# Swapping residues in a nanobody against a Bacteroidota cupin

The target was a cupin type-1 domain-containing protein from Bacteroidota, possibly a single domain of it, and the binder was a 122-residue nanobody. All structures and binding effects described here were computed, and none was measured. Numbering is sequential along each chain and follows no antibody scheme.

Target sequence: MLEGDPSKEGPFTVRLQMPANYTIPPHTHPTIEHVTVIEGSAYFGMGNTLNRGAAKQLKRGGYAVLPANMAHYAFSKSRAVVQVHGMGPFAITYINPADDPRNKH

Starting design: QVQLQESGGGLVQAGGSLRLSCAVSGSSFAFYTMDWYRQAPGKQRELVASLEIDGSTKYADSVKGRFTITRDNAKNTVYLQMNSLKPEDTAVYYCHALGPGRRDDGSDVDYWGQGTQVTVSS

Structure prediction before any mutation:
Amino acid sequence: MLEGDPSKEGPFTVRLQMPANYTIPPHTHPTIEHVTVIEGSAYFGMGNTLNRGAAKQLKRGGYAVLPANMAHYAFSKSRAVVQVHGMGPFAITYINPADDPRNKH
Amino acid sequence: QVQLQESGGGLVQAGGSLRLSCAVSGSSFAFYTMDWYRQAPGKQRELVASLEIDGSTKYADSVKGRFTITRDNAKNTVYLQMNSLKPEDTAVYYCHALGPGRRDDGSDVDYWGQGTQVTVSS
């Protein structure tokens, strides 16, 4: 949307809407992920197991770096917009395969 | 808000081609699985083609080799190229986006377009 293409080699920047009451379960990416909260609040935690109490809240302007291949999770309580910047090719691998919505097709 | 809008449907003779488009507004779908489904009258909705964020694809056996799903992330648009069309391909075709997360009740976060009619005459 803003820059590049996450499916291809090279830098990318996109803005994504997180709806209310939304969780991205524990997962990894092959490349580093830079996250900036543009609107609302989002919560980010580290580890293989979702622990909402251990997550850190990022408000508008909040920034986090999620290292390559390190398990993390995110959630929102109300609608939020986050900006993600990184290097492609970008992918998502869920720690628990049952969490992958693509497996429920 | 997030909206998916299909276009490019219509009437075509058997053996012909059509290209469907799905314009996405309100959010980037770069991290979503993008699908095309179809539903003929009196039939269940069926998956036709699926495109993952890493570029891998999946097709229903009935369309394999004839249909191709692609996306243009810069235009926030998904396409379905349909070649060698058959009367059996007649259906309403729906664009579908599947997000990487889920709601608190465990349900998927997904979005559907309104559909576009494809009619293949013999």

In the starting model, Phe31 in the binder's CDR1 lay on a hydrophobic patch that included target Pro6, Val14, Leu16 and Phe90. In CDR2, Glu52 formed a salt bridge with target Arg102, and Ile53 rested on target Ala91 and Ile92. CDR3 ran along the target's Asn21–Thr23 strand, held by backbone hydrogen bonds. Both chains have an arginine at position 102.

## 1. Ser28Ile

Ser28, in CDR1, only grazed target Met1, Val14, Arg15 and Leu16. With isoleucine there, the modelled interaction was about as strong as in the starting design, which was kept. Ile28 merely brushed target Arg15 and Gln17, so the added hydrophobic bulk apparently found nowhere to bury itself.

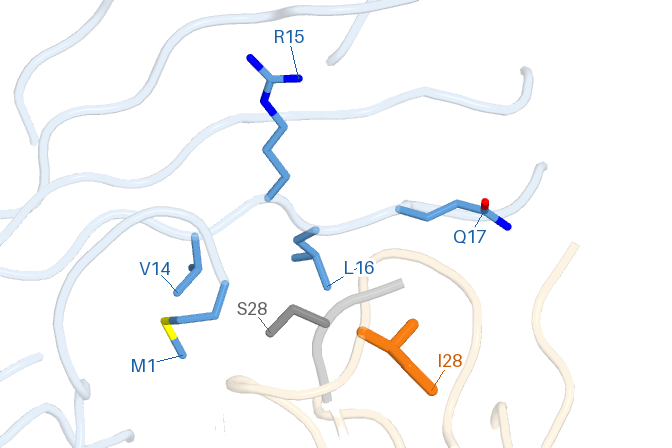
Ser28Ile near target Val14, Arg15 and Gln17, with the old side chain in gray, the new one in orange and target residues in blue. These views use one predicted model apiece and draw its polar contacts as dashes; a bond that most other predictions lack is treated as absent in the text.

## 2. Leu98Val

Leu98, at the base of CDR3, packed against target Pro101, Arg102 and His105. The modelled interaction got stronger, and this mutant became the best design so far. Val98 kept the Pro101 and Arg102 contacts, while binder Val2 and Ser27 settled on target Gln17. The shorter side chain may have let the nanobody seat better, even though binder Glu52 lost its salt bridge.

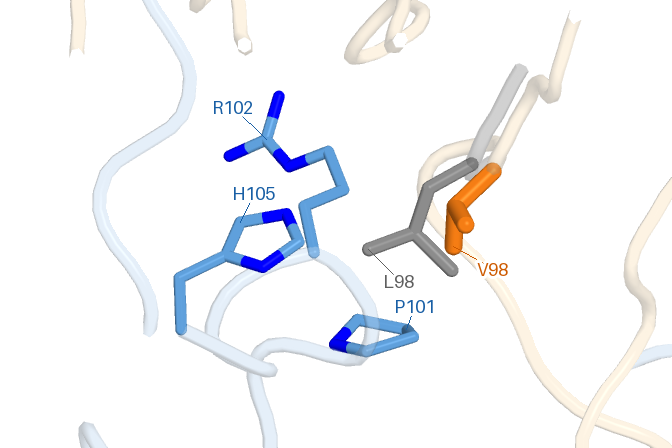
Leu98Val beside target Pro101, Arg102 and His105.

## 3. Tyr32Val

Tyr32, in CDR1, made only glancing contact with target Gln17. The swap left the modelled interaction essentially unchanged and was not kept. The pose shifted, bringing Val32 against target Ile92 and Arg102 but costing binder Ser27 its hold on target Gln17. Gains and losses seemed to cancel.

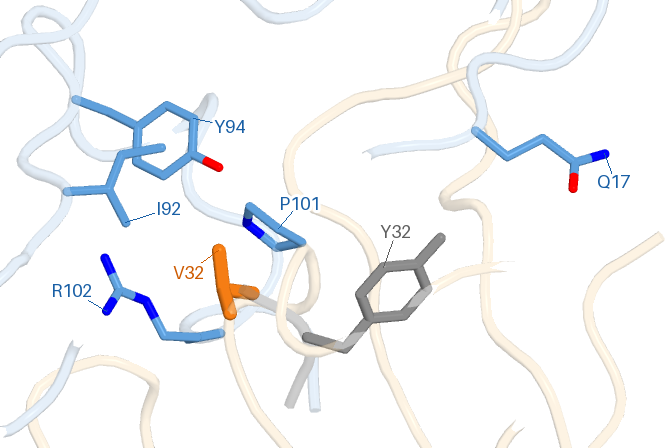
Tyr32Val with target Gln17, Ile92 and Arg102.

## 4. Glu52Tyr

Glu52, in CDR2, by now lay only loosely against target Arg102 and His105. Tyrosine made the modelled interaction weaker, and the mutant was set aside. The ring packed on target Arg102, but binder Ser28 lost a backbone hydrogen bond to target Arg15, and packing on target Gln17 loosened. With these neighbours, fitting the ring may have come at CDR1's expense.

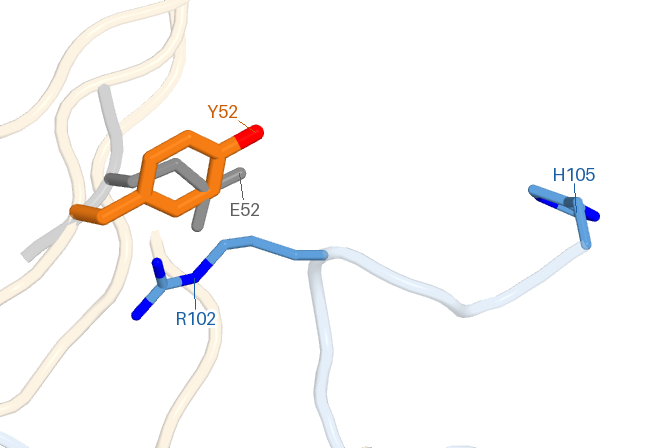
Glu52Tyr next to target Arg102 and His105.

## 5. Phe29Thr + Arg103Gly + Asp108Tyr

Phe29, in CDR1, had no regular target partner. In CDR3, Arg103 hydrogen-bonded to the backbone of target Ala20, and Asp108 formed a salt bridge with target Lys104. The modelled interaction got far weaker, and the swaps were dropped. No reliable pose emerged, so the cause could not be traced, although glycine and tyrosine lack the charges of the residues they replaced.

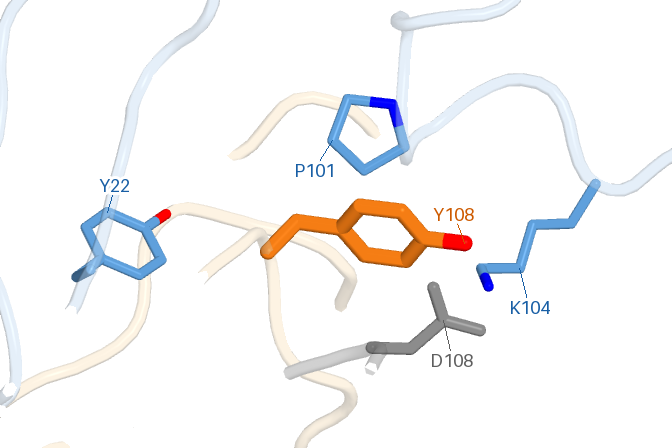
Asp108Tyr, laid onto the earlier design's pose, near target Tyr22, Pro101 and Lys104.

## 6. Arg102Lys + Arg103Asn

Binder Arg102 paired backbones with target Thr23, hydrogen-bonded to the backbone of target Asp99 and packed on target Pro101. Its neighbour Arg103 bonded to target Ala20. This pair weakened the modelled interaction and was not kept. Lys102 preserved the hydrogen bonds but sat near the like-charged target Lys104, while Asn103 only skimmed target Asn21. Either the repulsion or the lost Ala20 bond could have contributed.

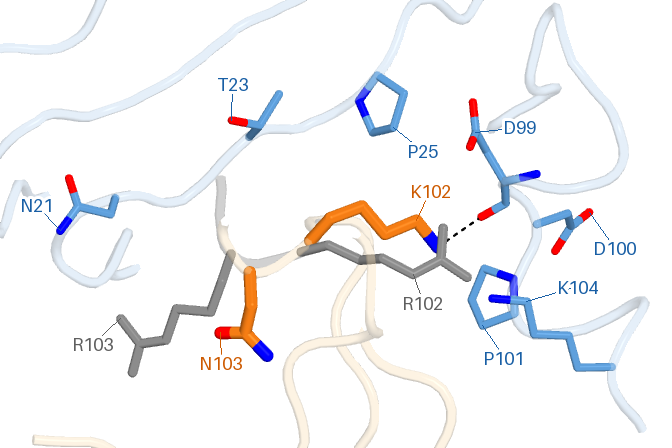
Arg102Lys + Arg103Asn among target Asn21, Thr23, Asp99 and Lys104.

## 7. Phe29Thr + Ala30Leu + Val98Gln

Phe29 had no lasting contact, Ala30 rested on target Pro6, and Val98 packed on target Pro101 and Arg102. A far weaker modelled interaction ruled this mutant out. Leu30 added target Val14 to its contacts and Thr29 stayed free, but Gln98 hardly reached target Pro101. Replacing nonpolar packing with a polar side chain was a plausible cost, though the swaps were not separated.

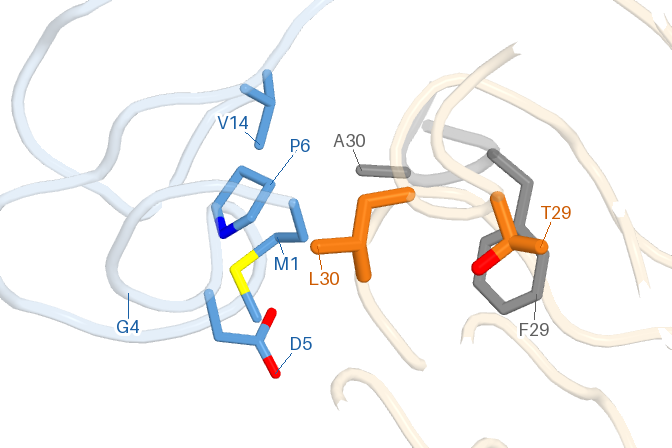
Ala30Leu and Phe29Thr near target Met1, Pro6 and Val14.

## 8. Gly26Asn + Tyr32Thr + Arg102Met

Gly26 and Tyr32 both grazed target Gln17, and binder Arg102 engaged target Thr23, Asp99 and Pro101. The modelled interaction came out weaker, so nothing was carried forward. Asn26 gained no firm contact and Thr32 had none. Met102 kept the backbone pairing with target Thr23 and packed on target Pro25, but lost the Asp99 bond, presumably because its side chain has no hydrogen-bond donor.

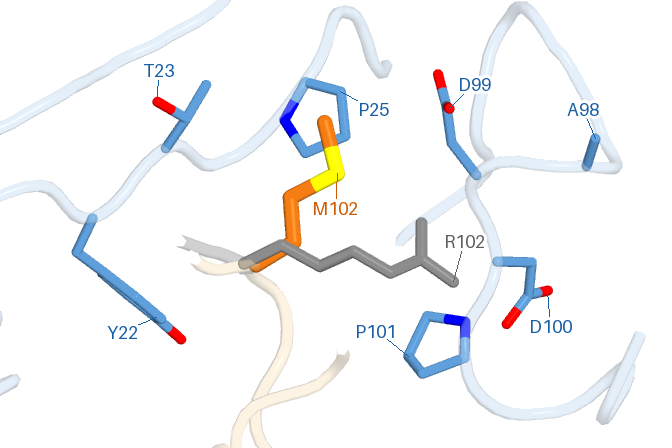
Arg102Met with target Thr23, Pro25, Asp99 and Pro101.

## 9. Pro100Met + Asp108Thr

In CDR3, Pro100 packed on target Ile24 and bonded through its backbone to target Tyr94, while Asp108 paired with target Lys104. The modelled interaction held about level, and the best design so far stood. Met100 kept proline's contacts and also reached target Leu16 and Ile92. Thr108 packed on target Pro101 without the salt bridge. Better hydrophobic filling may have offset the lost charge pair.

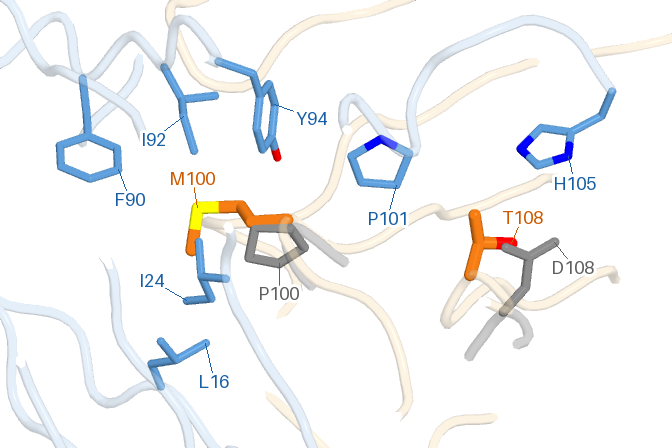
Pro100Met + Asp108Thr among target Leu16, Ile24, Ile92 and Pro101.

## 10. Gly26Arg + Phe31Trp + Gly99Arg

Gly26 lay lightly against target Gln17, and Gly99 against target Tyr22, Pro101 and Arg102. Phe31 covered target Pro6, Val14, Leu16, Phe90 and Ile92. Together the swaps made the modelled interaction weaker and were discarded. Arg26 found no partner, Trp31 moved toward target Phe12 and Val84, and Arg99 reached target Tyr22 and the Gln17 backbone. The added bulk may have displaced binder Val2 and Ser27, which both left Gln17.

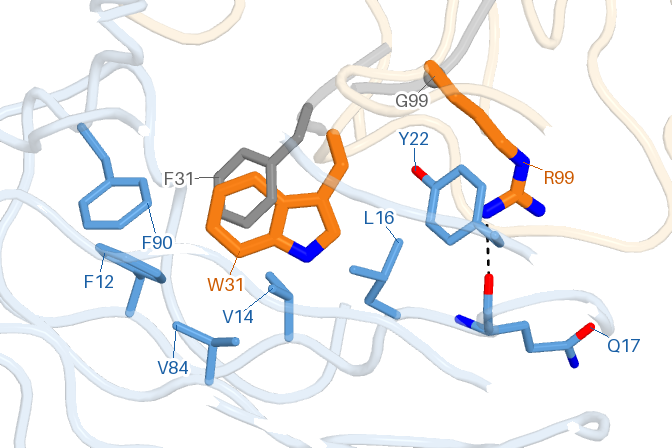
Phe31Trp and Gly99Arg with target Phe12, Val14, Gln17, Tyr22 and Phe90.

## 11. Asp104Glu + Tyr111Phe

In CDR3, Asp104 paired backbones with target Asn21, hydrogen-bonded to target Thr23 and formed a salt bridge with target Arg52. Tyr111 brushed target Pro19. The modelled interaction weakened, and neither swap was kept. Glu104 held on to Asn21 but lost Thr23 and Arg52, and Phe111 made no stable contact. Glutamate's extra methylene probably put the carboxylate out of position.

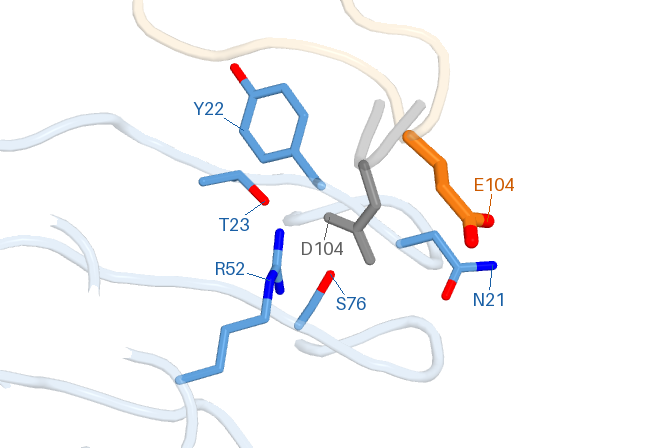
Asp104Glu beside target Asn21, Thr23 and Arg52.

## 12. Ser28Trp + Val98Tyr + Tyr111Leu

Ser28 packed on target Val14 and paired backbones with target Arg15. Val98 sat on target Pro101 and Arg102, and Tyr111 skimmed target Pro19. The result was a weaker modelled interaction, and the mutant was dropped. Trp28 lost serine's contacts apart from a light touch on Arg15, and Leu111 had no steady partner. Tyr98 reached target His105, as leucine once had, again suggesting that extra reach here brought no benefit.

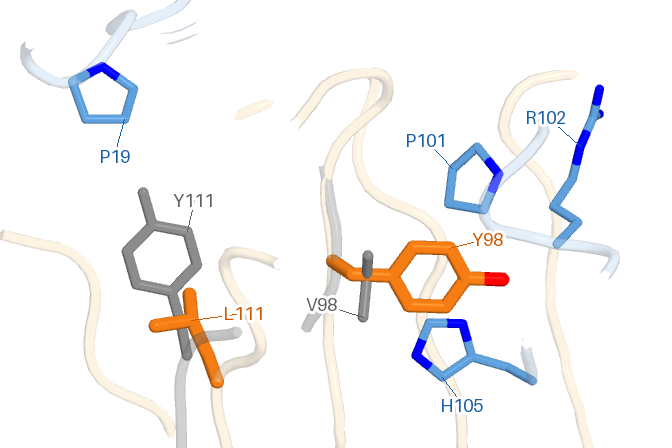
Val98Tyr and Tyr111Leu near target Pro19, Pro101, Arg102 and His105.

## 13. Gly99Tyr

Gly99 lay just within reach of target Tyr22, Pro101 and Arg102. With tyrosine, the modelled interaction got weaker, so glycine stayed. The ring packed on target Tyr22, but binder Val2, Ser27 and Ser28 lost contacts with target Gln17 and Val14. As with arginine, a large side chain here may have wedged CDR1 away.

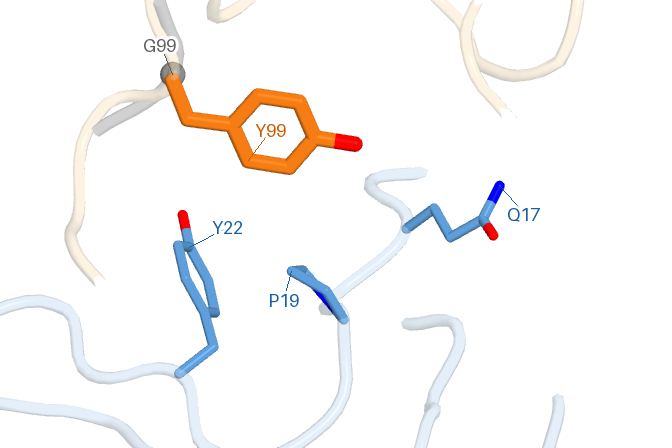
Gly99Tyr with target Gln17, Pro19 and Tyr22.

## 14. Val98Leu + Arg103Gly + Asp108Asn

Val98 packed on target Pro101 and Arg102, Arg103 bonded to target Ala20, and Asp108 paired with target Lys104. This combination also gave a weaker modelled interaction and was set aside. Leu98 touched the same residues as valine, Gly103 lost its hydrogen bond, and neutral Asn108 packed on target Pro101 with no salt bridge. Undoing the earlier gain at position 98 probably explained part of the decline.

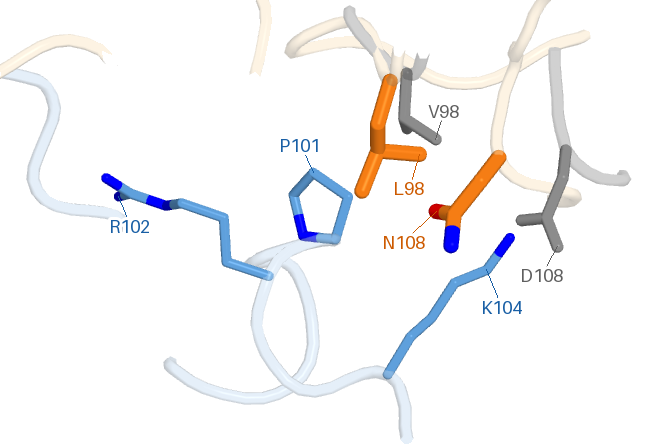
Val98Leu and Asp108Asn near target Pro101, Arg102 and Lys104.

## 15. Gly99Pro + Arg102Trp + Asp104Glu

Gly99 grazed target Tyr22, Pro101 and Arg102. Binder Arg102 bonded to target Thr23 and Asp99, and Asp104 to target Asn21, Thr23 and Arg52. The modelled interaction became far weaker, and the swaps were abandoned. Pro99 stayed in light contact, and the backbone pairing survived. However, Trp102 lost the Asp99 hydrogen bond and Glu104 again missed Thr23 and Arg52, suggesting that backbone pairing alone was not enough.

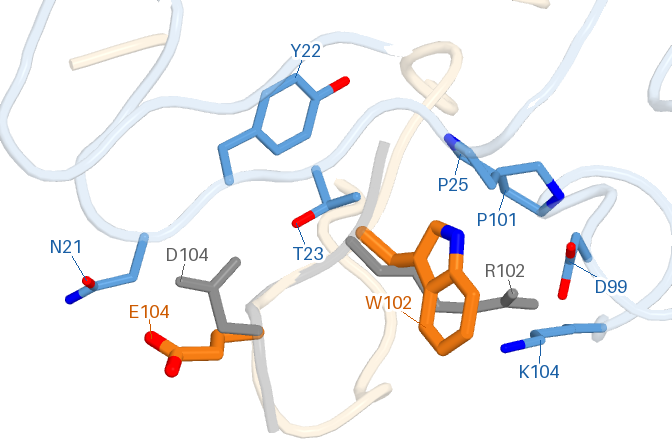
Arg102Trp and Asp104Glu with target Asn21, Thr23, Pro25 and Asp99.

## 16. Phe29Thr + Glu52Tyr + Gly99Pro

Phe29 had no steady partner, Glu52 lay loosely by target Arg102 and His105, and Gly99 brushed target Tyr22, Pro101 and Arg102. The modelled interaction got stronger, making this the best design so far. Tyr52 hydrogen-bonded to the backbone of target His105, while Thr29 and Pro99 added no firm contacts. Binder Thr33 and Asp104 gained bonds to the backbones of target Arg102 and Tyr22, respectively. Proline may have stiffened CDR3, but each swap had appeared in a weaker mutant, so the benefit seemed to depend on the combination.

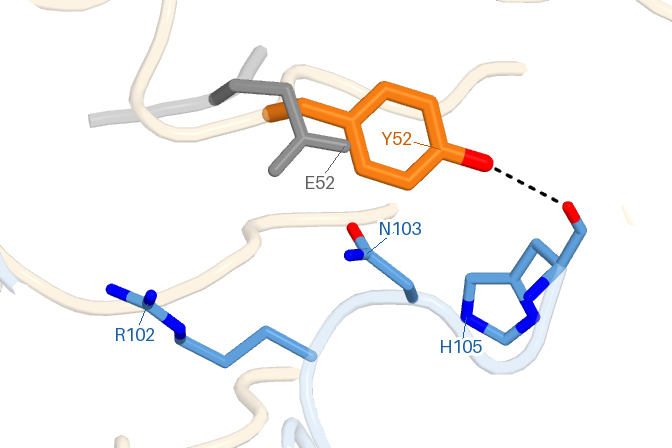
Glu52Tyr beside target Arg102, Asn103 and His105.

## 17. Thr33Ser + Val109Pro

Thr33, in CDR1, packed on target Arg102 and bonded to its backbone. Val109, in CDR3, packed on target Tyr22. The pair strengthened the modelled interaction and was carried forward. Neither new residue held a steady contact, but the pose shifted: binder Ser27 met target Arg79 and Val81, and Ser28 bonded to the backbone of target Gln17. The gain probably came from this reseating and could not be assigned to either swap alone.

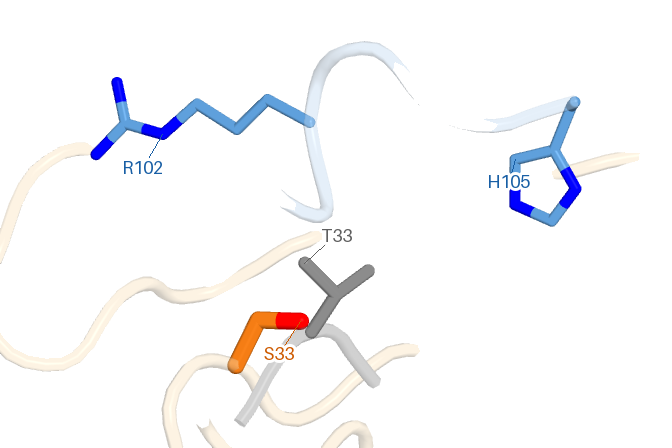
Thr33Ser near target Arg102 and His105.

## 18. Val98Gln

Val98 now packed only on target Pro101. Glutamine left the modelled interaction weaker, and valine was retained. Gln98 still touched Pro101 and added a hydrogen bond to target Lys104, but binder Ser27 lost target Gln17, Arg79 and Val81. This isolated swap supported the inference that a compact, nonpolar residue suits position 98.

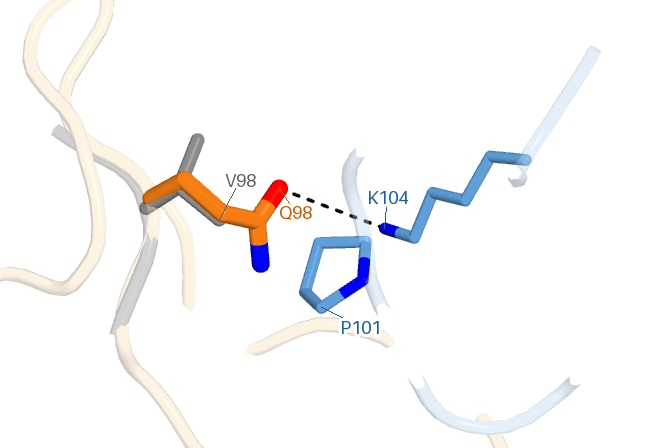
Val98Gln with target Pro101 and Lys104.

## What the predictions favor

The best design overall was mutant 17, carrying Phe29Thr + Thr33Ser + Glu52Tyr + Leu98Val + Gly99Pro + Val109Pro. Its modelled interaction was far stronger than the starting design's, and its interface was predicted with confidence.

Final design: QVQLQESGGGLVQAGGSLRLSCAVSGSSTAFYSMDWYRQAPGKQRELVASLYIDGSTKYADSVKGRFTITRDNAKNTVYLQMNSLKPEDTAVYYCHAVPPGRRDDGSDPDYWGQGTQVTVSS

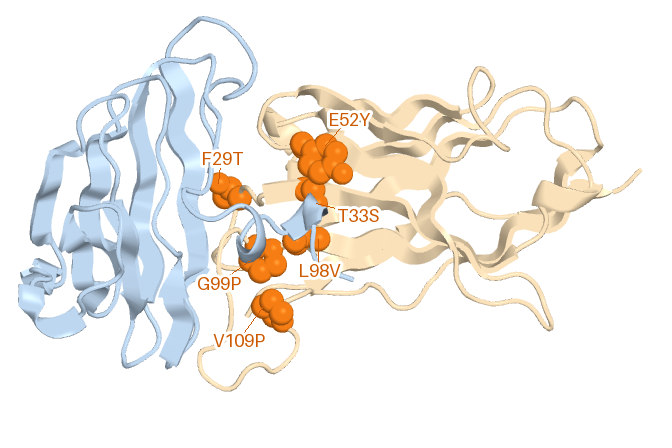
The whole final complex, with the target in pale blue, the binder in pale orange and the side chains that differ from the start as orange spheres.

The predictions favored a CDR3 that pairs backbones with the target's Asn21–Thr23 strand, supported by well-placed charges. Binder Arg102 formed a salt bridge with target Asp99, and the short Asp104 reached target Thr23 and Arg52. Every mutant replacing either was predicted to be weaker, though each also carried other swaps. Compact, nonpolar Val98 suited target Pro101, and binder Pro100 covered target Ile24.

In the final pose, small polar residues at binder positions 27 to 29 hydrogen-bonded to target Arg15, Gln17 and Arg79. Binder Tyr32 packed on target Ile92, Tyr94, Pro101 and Arg102, with Tyr52 also against that arginine and Ile53 on target Pro6 and Ile92. Around these, binder Asp54, Arg71 and Asp110 formed salt bridges with target Arg102, Asp5 and Lys104, respectively.

The predictions argued against longer or polar side chains at binder position 98, bulky ones at 99, and glutamate at 104. Above all, they disfavored buying a new local contact at the cost of the binder's hold on the target's Val14–Gln17 strand.